The binder, a nanobody, covers the face of a helix near the C-terminus of an acyl carrier protein from Cyanobium, along with a neighboring patch at that protein's N-terminus. Every structure and outcome here is computed rather than measured, with effects judged by comparing predicted interfaces.

Target sequence: MLTEAEILAGLKDILARIAGVDPAGIELDALIIDDVGVDSLGFYEILIEADETMGIKIEEKDLLTFTTVRDIVDYVTARALTATQPAPR

Starting nanobody: QVQLQESGGGLVQAGGSLRLSCAASGRTDNIRIMGWFRQAPGKEREFVAAITGNGVPVNYADSVKGRFTISRDNAKNTVYLQMNSLKPEDTAVYYCAAYESSLRSSEFDYWGQGTQVTVSS

Folding the sequences together gives this model.
């Protein structure tokens, strides 16, 4: 199961590649469109890449809810925390 | 330190509805995700629903999809679970949980004491 740190690093890499920026410069409170530079096609690329690289499924209807980088991180983290049944603890 | 207090549980007939509430208090500024879990007698705790800080429901257990709705009132630091079309199989203690961890855990950090929901036929 991915940790939030692994999720954050993976999402920054995805965003940086889509927008053509340095992942180290991506702040959690950054606006995905205005600050990072991701357009509407880029949102679909986030969905595809999260599935392919992290196995995290983002529902298409939820893409409109992502305003900041933090919004995506929290969504993906919640999916990871609650996806499939975890092993008994 | 965060405290979670569930309320709204009770006895209800099959087909009925209940609304659970979970009020968060204490250092709530860093709570990122809240959710509901449940545990029936003799069974392992299972996930029910989760919601992000900006109010997006992000997952439901397959057994409750279409019947339960999670929502959030940010002004009150309160998360709700609207449970419709209740079945005897929904009988359980329902626990509220909150996630604030950033780097150390892949589990929810805070848990309430639970509220009993009993669905009779």
């Amino acid at each position: 199961m991915l940790t939030e740190a692994e999720i954050l690093a993976g999402l920054k890499d995805i965003l940086a590649r889509i927008a053509g920026v340095d992942p180290a410069g991506i702040e959690l409170d950054a606006l995905i469109i205005d600050d990072v530079g991701v357009d509407s096609l880029g949102f679909y690329e986030i969905l595809i890449e999260a599935d392919e690289t992290m196995g995290i499924k983002i529902e298409e209807k939820d893409l409109l809810t992502f305003t900041t980088v933090r919004d995506i991180v929290d969504y993906v983290t919640a999916r990871a925390l609650t996806a499939t049944q975890p092993a008994p603890r | 330190q965060v405290q979670l207090q569930e309320s709204g549980g009770g006895l209800v007939q099959a087909g009925g509805s209940l609304r659970l509430s979970c009020a968060a208090s204490g250092r709530t500024d860093n709570i990122r995700i809240m959710g509901w879990f449940r545990q029936a007698p003799g069974k392992e705790r299972e996930f029910v629903a989760a919601i992000t800080g900006n109010g997006v429901p992000v997952n439901y257990a397959d057994s409750v999809k279409g019947r339960f709705t999670i929502s959030r009132d940010n002004a009150k630091n309160t998360v709700y679970l609207q449970m419709n079309s209740l079945k005897p199989e929904d009988t359980a203690v329902y626990y509220c949980a909150a996630y604030e961890s950033s780097l150390r855990s892949s589990e929810f950090d805070y848990w309430g004491q639970g509220t009993q929901v009993t669905v009779s036929s």

Residues are numbered sequentially along each chain, not by an antibody scheme. The target offers a largely nonpolar strip of Tyr75, Thr77, Ala78, Leu81 and Thr82, bordered by acidic Glu4, Asp71 and Asp74 and basic Arg70 and Arg79. All three of the nanobody's binding loops, CDR1, CDR2 and CDR3, reach this surface. Each mutant is built on the current lead, the best design so far, and compared with it.

## Mutant 1: Gly53Arg/Glu100Asp

Predicted engagement of the target by Gly53Arg/Glu100Asp intensifies. Neither position 53 in CDR2 nor position 100 in CDR3 holds a steady target contact, before or after. Elsewhere, binder Arg32 gives up its salt bridge to target Glu4 and settles against target Arg70, while binder Asn59 stops packing against target Thr82. These shifts do not clearly explain the gain, and neither mutation can take sole credit. Both carry forward into the current lead.

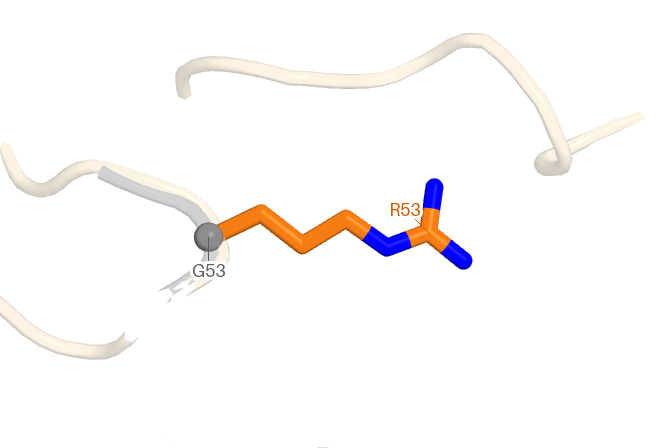
Gly53Arg is shown with the old side chain in gray and the new in orange; target residues, blue in these close-ups, are too distant to appear here. These views use one predicted model apiece and draw its polar contacts as dashes; the text follows the consensus of the predictions, so the two can differ.

## Mutant 2: Asn54Val/Tyr99Gln

Asn54Val/Tyr99Gln is predicted to be strongly affinity-reducing. In the current lead, Asn54 of CDR2 hydrogen-bonds to target Asp71, while Tyr99 of CDR3 hydrogen-bonds to target Glu4 and lies against Glu4, Thr77 and Leu81. Valine's side chain cannot hydrogen-bond, and glutamine lacks tyrosine's broad ring. Either loss could matter, but the mutant cannot be placed reliably on the target, and the two effects are inseparable.

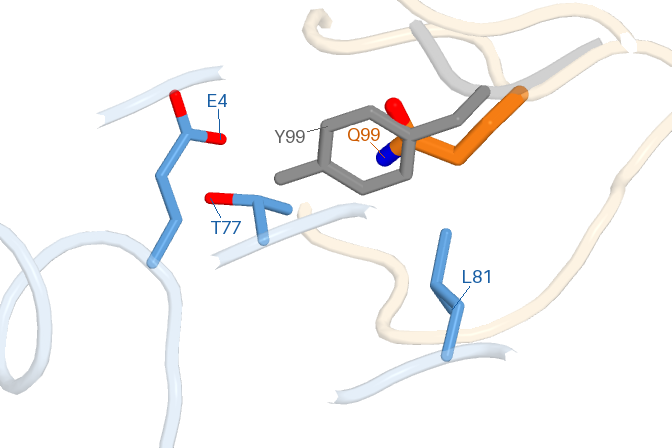
Tyr99Gln is shown with target Glu4, Thr77 and Leu81.

## Mutant 3: Ile33Gly

For Ile33Gly, the computed strength of binding shrinks sharply. Ile33 in CDR1 rests on target Thr77 and Ala78, and with glycine no dependable bound arrangement emerges. Those small target residues plausibly leave room that a branched hydrocarbon fills well. Glycine would leave it empty and may also loosen the loop.

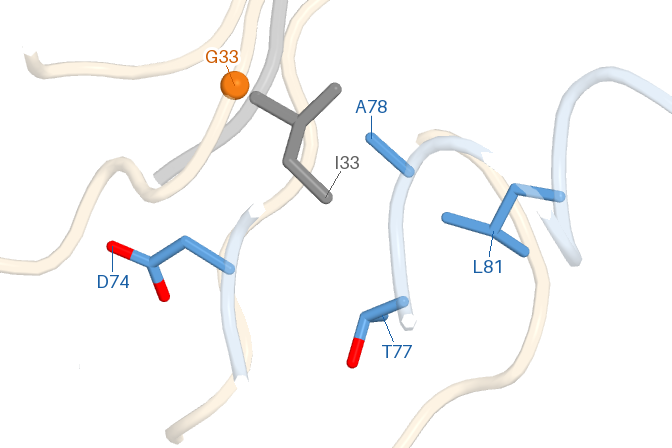
Ile33Gly is shown with target Asp74, Thr77, Ala78 and Leu81.

## Mutant 4: Val58Gln

The modelled binding of Val58Gln parallels that of the current lead. Val58 in CDR2 nestles against target Tyr75, Ala78 and Arg79, with a backbone hydrogen bond to Arg79. Glutamine keeps the packing on Tyr75 and Ala78 and also hydrogen-bonds to Arg79, though binder Asn54 loses its bond to target Asp71. The exchange appears roughly even, and valine stays.

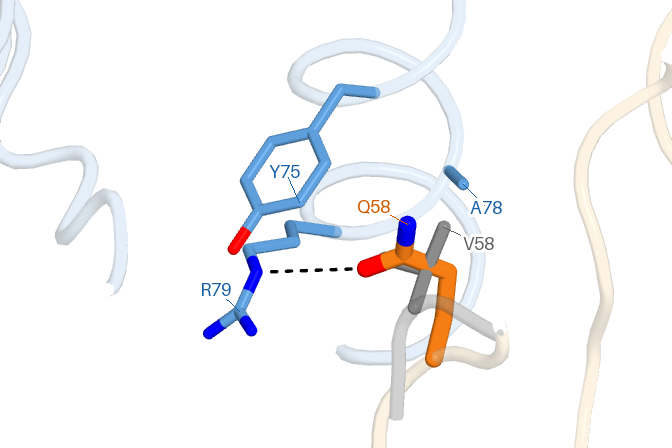
Val58Gln is shown with target Tyr75, Ala78 and Arg79.

## Mutant 5: Ser101Lys

Ser101Lys is highly unfavorable for predicted binding. Ser101 in CDR3 only grazes target Glu4, whereas lysine brings its positive charge near target Arg70. Repulsion may contribute, as may the difficulty of fitting a long side chain where a small one sat.

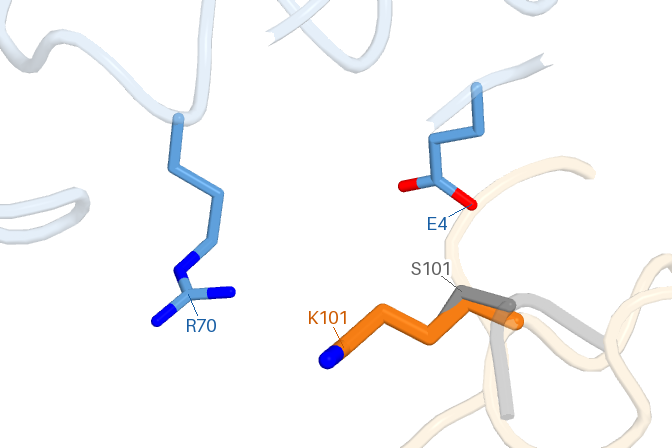
Ser101Lys is shown with target Glu4 and Arg70.

## Mutant 6: Ser101Ala/Ser106Met

With Ser101Ala/Ser106Met, modelled engagement of the target persists essentially unchanged. Alanine brushes target Glu4 just as serine does, suggesting that the hydroxyl at 101 is dispensable. Further along CDR3, Ser106 only skims target Met1 and Leu81, while methionine spreads across Met1, Thr3, Glu4, Thr77, Ala80 and Leu81. The wider contact brings the pair no net advantage, and neither mutation is kept.

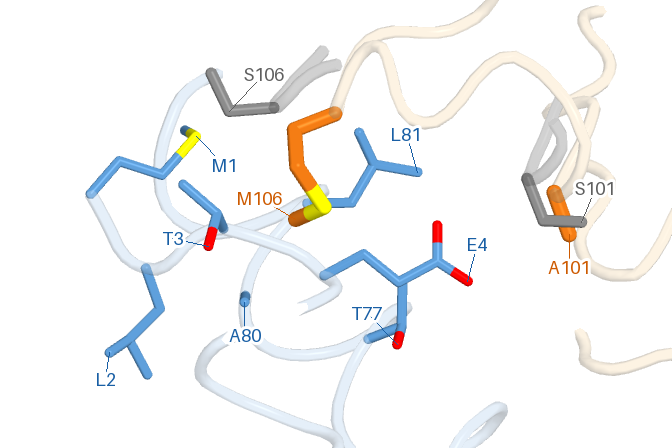
Ser106Met and Ser101Ala are shown with target residues including Met1, Thr3, Glu4, Thr77, Ala80 and Leu81.

## Mutant 7: Thr52Leu/Ser106Arg

The prediction marks Thr52Leu/Ser106Arg as affinity-neutral. Thr52 in CDR2 sits against target Asp74, and leucine extends that contact to Tyr75. Arginine at 106 hydrogen-bonds to the backbone of target Met1 and leans on Met1 and Thr3. Chain ends are often mobile, which might make contacts there worth little, although the mutations could also offset each other. The current lead stands.

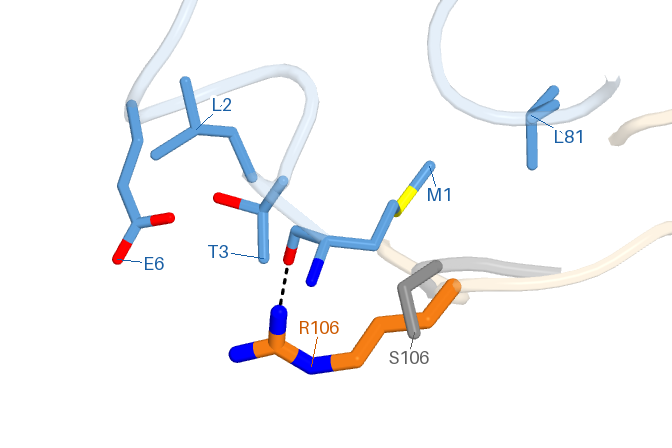
Ser106Arg is shown with target Met1, Leu2, Thr3, Glu6 and Leu81.

## Mutant 8: Tyr99Lys/Arg104Asp

For Tyr99Lys/Arg104Asp, the expected strength of binding holds about level. Lysine replaces tyrosine's hydrogen bond to target Glu4 with a salt bridge and still touches Leu81, but no longer packs against Glu4 or Thr77. Also in CDR3, Arg104 hardly reaches target Ala5, while aspartate contacts and hydrogen-bonds to target Thr3. These polar gains may compensate for the missing ring. Neither mutation carries forward.

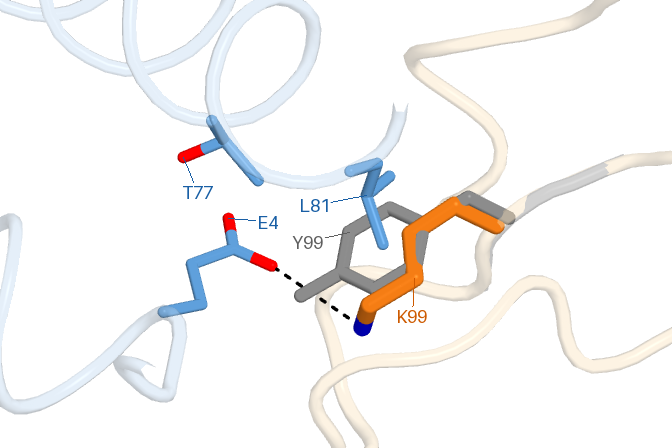
Tyr99Lys is shown with target Glu4, Thr77 and Leu81.

## Mutant 9: Tyr99Asp

In predicted binding, Tyr99Asp underperforms the current lead. Aspartate retains contact with target Leu81, but loses Thr77 and puts a negative charge beside target Glu4, where tyrosine makes a hydrogen bond. Binder Arg32 leaves target Arg70 and trades its salt bridge with Asp74 for one with Glu4, and binder Thr52 picks up target Tyr75. Together with the earlier variants, this suggests that position 99 benefits from both complementing Glu4 and covering the adjacent nonpolar surface.

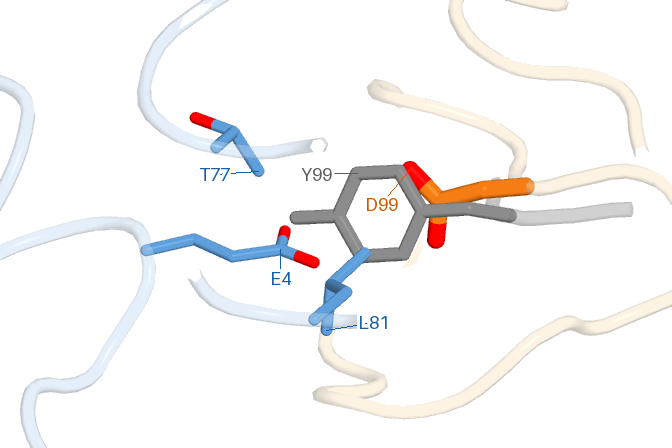
Tyr99Asp is shown with target Glu4, Thr77 and Leu81.

## Mutant 10: Asn30Gly

Asn30Gly has a favorable effect on computed binding. Neither asparagine nor glycine at this CDR1 position touches the target consistently, so contacts do not account for the improvement. Glycine permits backbone angles that other residues resist and might help the loop present Arg32 and Ile33, but that is conjecture. The mutation joins Gly53Arg/Glu100Asp in the current lead.

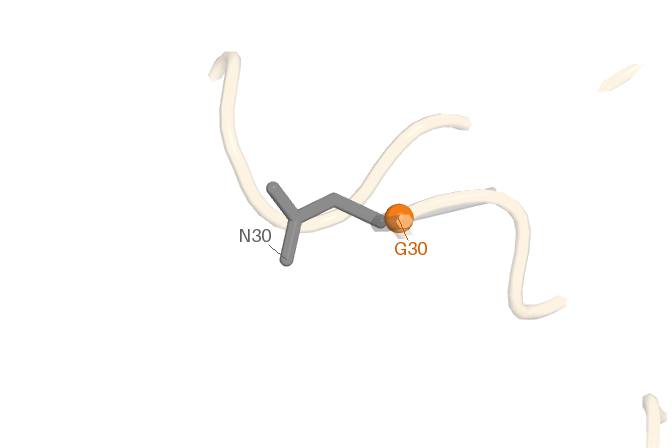
Asn30Gly is shown with no target residue near enough to draw.

## Mutant 11: Ser101Arg

Predicted engagement of the target by Ser101Arg wanes steeply. Where serine makes only glancing contact with target Glu4, arginine presses against it and forms a salt bridge, and binder Phe47 gains contact with target Gln85. These attractive-looking contacts do not explain the drop. Since lysine also fares badly and alanine is tolerated alongside Ser106Met, the likelier lesson is that position 101 cannot accommodate a long, positive side chain, whichever charge it meets.

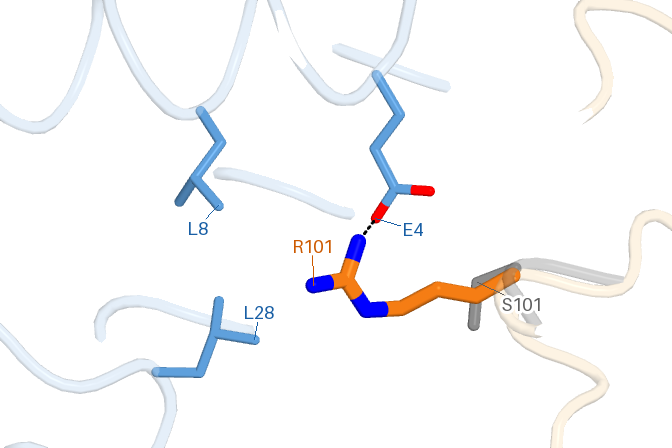
Ser101Arg is shown with target Glu4, Leu8 and Leu28.

## Mutant 12: Ile31Val

Ile31Val is expected to be affinity-neutral. This CDR1 position has no lasting target contact with either residue, and valine preserves isoleucine's branched, nonpolar character, so little change is understandable. Isoleucine remains.

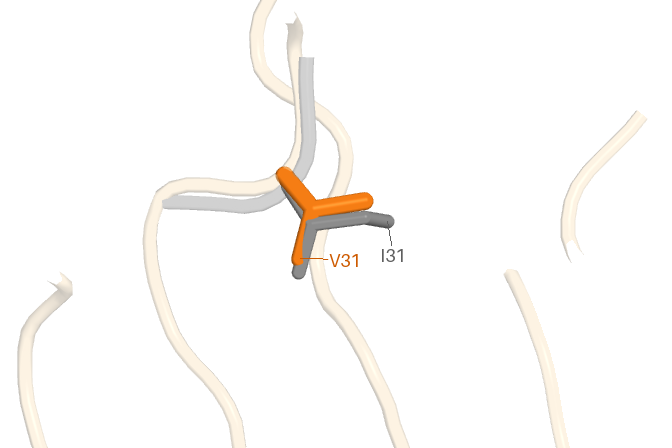
Ile31Val is shown without target residues, as none lies close enough.

## Mutant 13: Phe108Trp

For Phe108Trp, the modelled strength of binding stays much the same. Phe108 in CDR3 lies across target Leu81 and Thr82, while tryptophan keeps only Leu81. Either aromatic ring seems able to cover that leucine, and the larger one offers no advantage. Phenylalanine is retained.

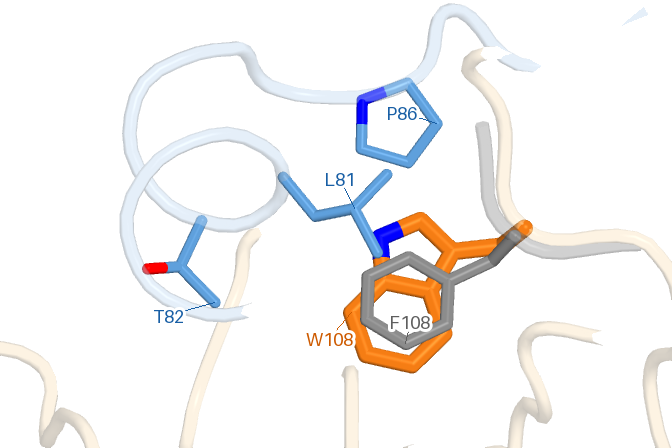
Phe108Trp is shown with target Leu81, Thr82 and Pro86.

## Mutant 14: Thr52Met

The computed binding of Thr52Met falls short of the current lead's. Methionine reaches beyond threonine's partner, target Asp74, to Asp71 and Tyr75, but binder Val58 loses its own contact with Tyr75. The long side chain may crowd that neighbor while covering acidic groups it cannot pair with. Leucine, tolerated alongside Ser106Arg, also reaches Tyr75, so the trouble is probably methionine's extra length rather than nonpolar character alone.

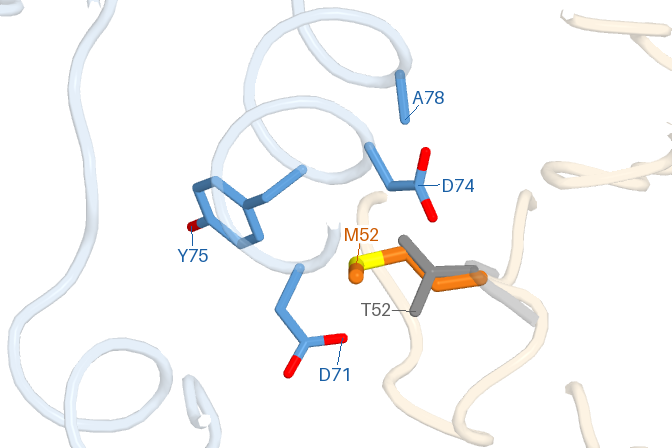
Thr52Met is shown with target Asp71, Asp74, Tyr75 and Ala78.

## Mutant 15: Ile33Pro

Ile33Pro is very unfavorable for expected binding. Isoleucine covers target Thr77 and Ala78, whereas proline keeps Ala78 and shifts from Thr77 to Leu81. Proline also constrains the backbone and removes its amide hydrogen. Taken with the glycine result, this suggests that the site depends on isoleucine's shape, on the loop geometry it supports, or on both.

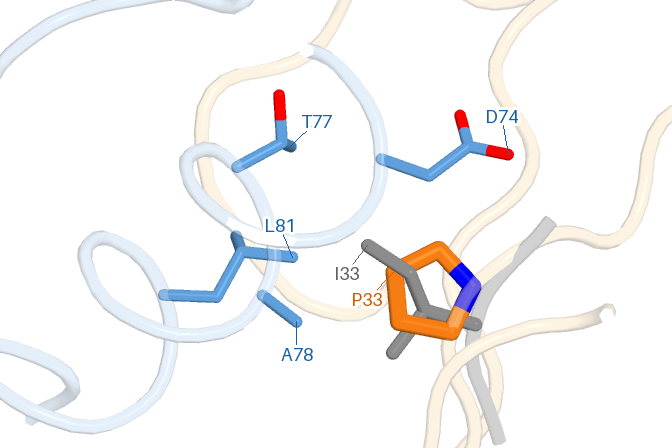
Ile33Pro is shown with target Asp74, Thr77, Ala78 and Leu81.

## Mutant 16: Arg32Thr/Val58Phe

With Arg32Thr/Val58Phe, predicted engagement of the target falls off greatly. Arg32 in CDR1 forms a salt bridge with target Asp74, despite lying against the like-charged Arg70, while threonine scarcely reaches Asp74. Phenylalanine at 58 keeps target Ala78 but loses valine's contacts with Tyr75 and Arg79, including the backbone hydrogen bond.

Elsewhere, binder Asn59 loses its hydrogen bond to target Thr82, and binder Arg53 comes near target Arg70. A new hydrogen bond from binder Tyr60 to target Arg79 and packing of binder Asn54 on target Asp71 evidently do not compensate. The lost salt bridge and the bulky ring are both plausible causes, and this mutant cannot distinguish them.

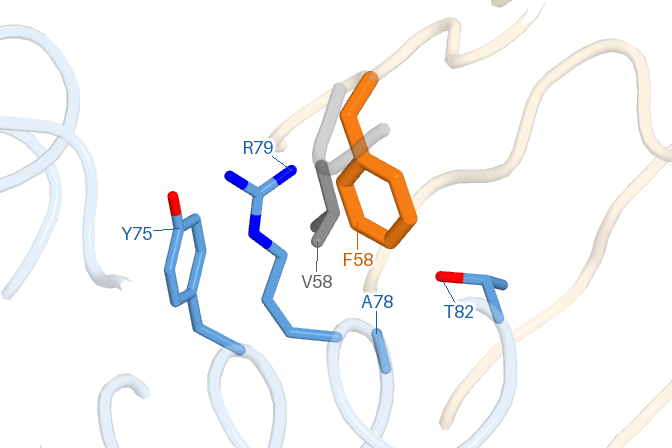
Val58Phe is shown with target Tyr75, Ala78, Arg79 and Thr82.

## The resulting design

The best design overall carries Asn30Gly/Gly53Arg/Glu100Asp. It is predicted to bind far better than the starting nanobody, with moderate confidence in the modelled interface.

Final sequence: QVQLQESGGGLVQAGGSLRLSCAASGRTDGIRIMGWFRQAPGKEREFVAAITRNGVPVNYADSVKGRFTISRDNAKNTVYLQMNSLKPEDTAVYYCAAYDSSLRSSEFDYWGQGTQVTVSS

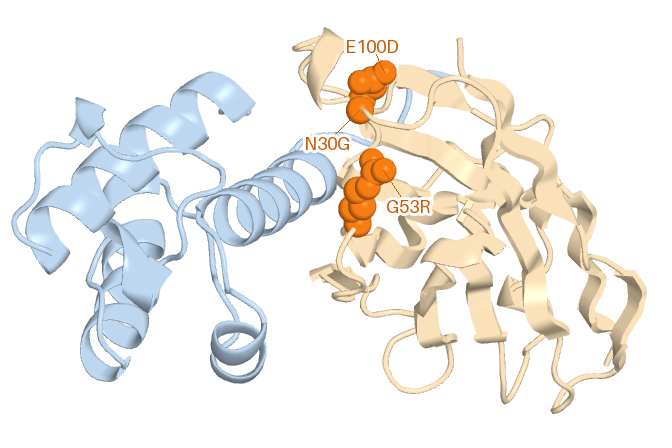
The final complex is shown with the target in pale blue, the binder in pale orange and the side chains that differ from the start as orange spheres.

None of the retained mutations makes a steady target contact, so their benefit is presumably indirect. In the final model, binder framework residues Phe37, Arg45 and Trp111 also meet the target's tail from Pro86 to Arg89, though no mutant tests these contacts.

## What this target wants

The predictions favor a close nonpolar fit along the target's helix, most clearly through a branched isoleucine at binder position 33 over target Thr77 and Ala78. They also support an aromatic ring at 108 on target Leu81, valine or glutamine at 58 beside target Tyr75 and Arg79, and a residue at 99, such as tyrosine, that both bonds to target Glu4 and covers Leu81. Binder Arg32 and Asn54, paired with target Asp74 and Asp71, look worth keeping, although neither is mutated alone.

The predictions further favor a compact residue at binder position 52, a small one at 101 and glycine at 30. They disfavor glycine or proline at 33, methionine at 52, aspartate at 99, and lysine or arginine at 101. Extra contacts with the target's N-terminus bring no net predicted gain in these mutants, while changes just outside the contact surface can.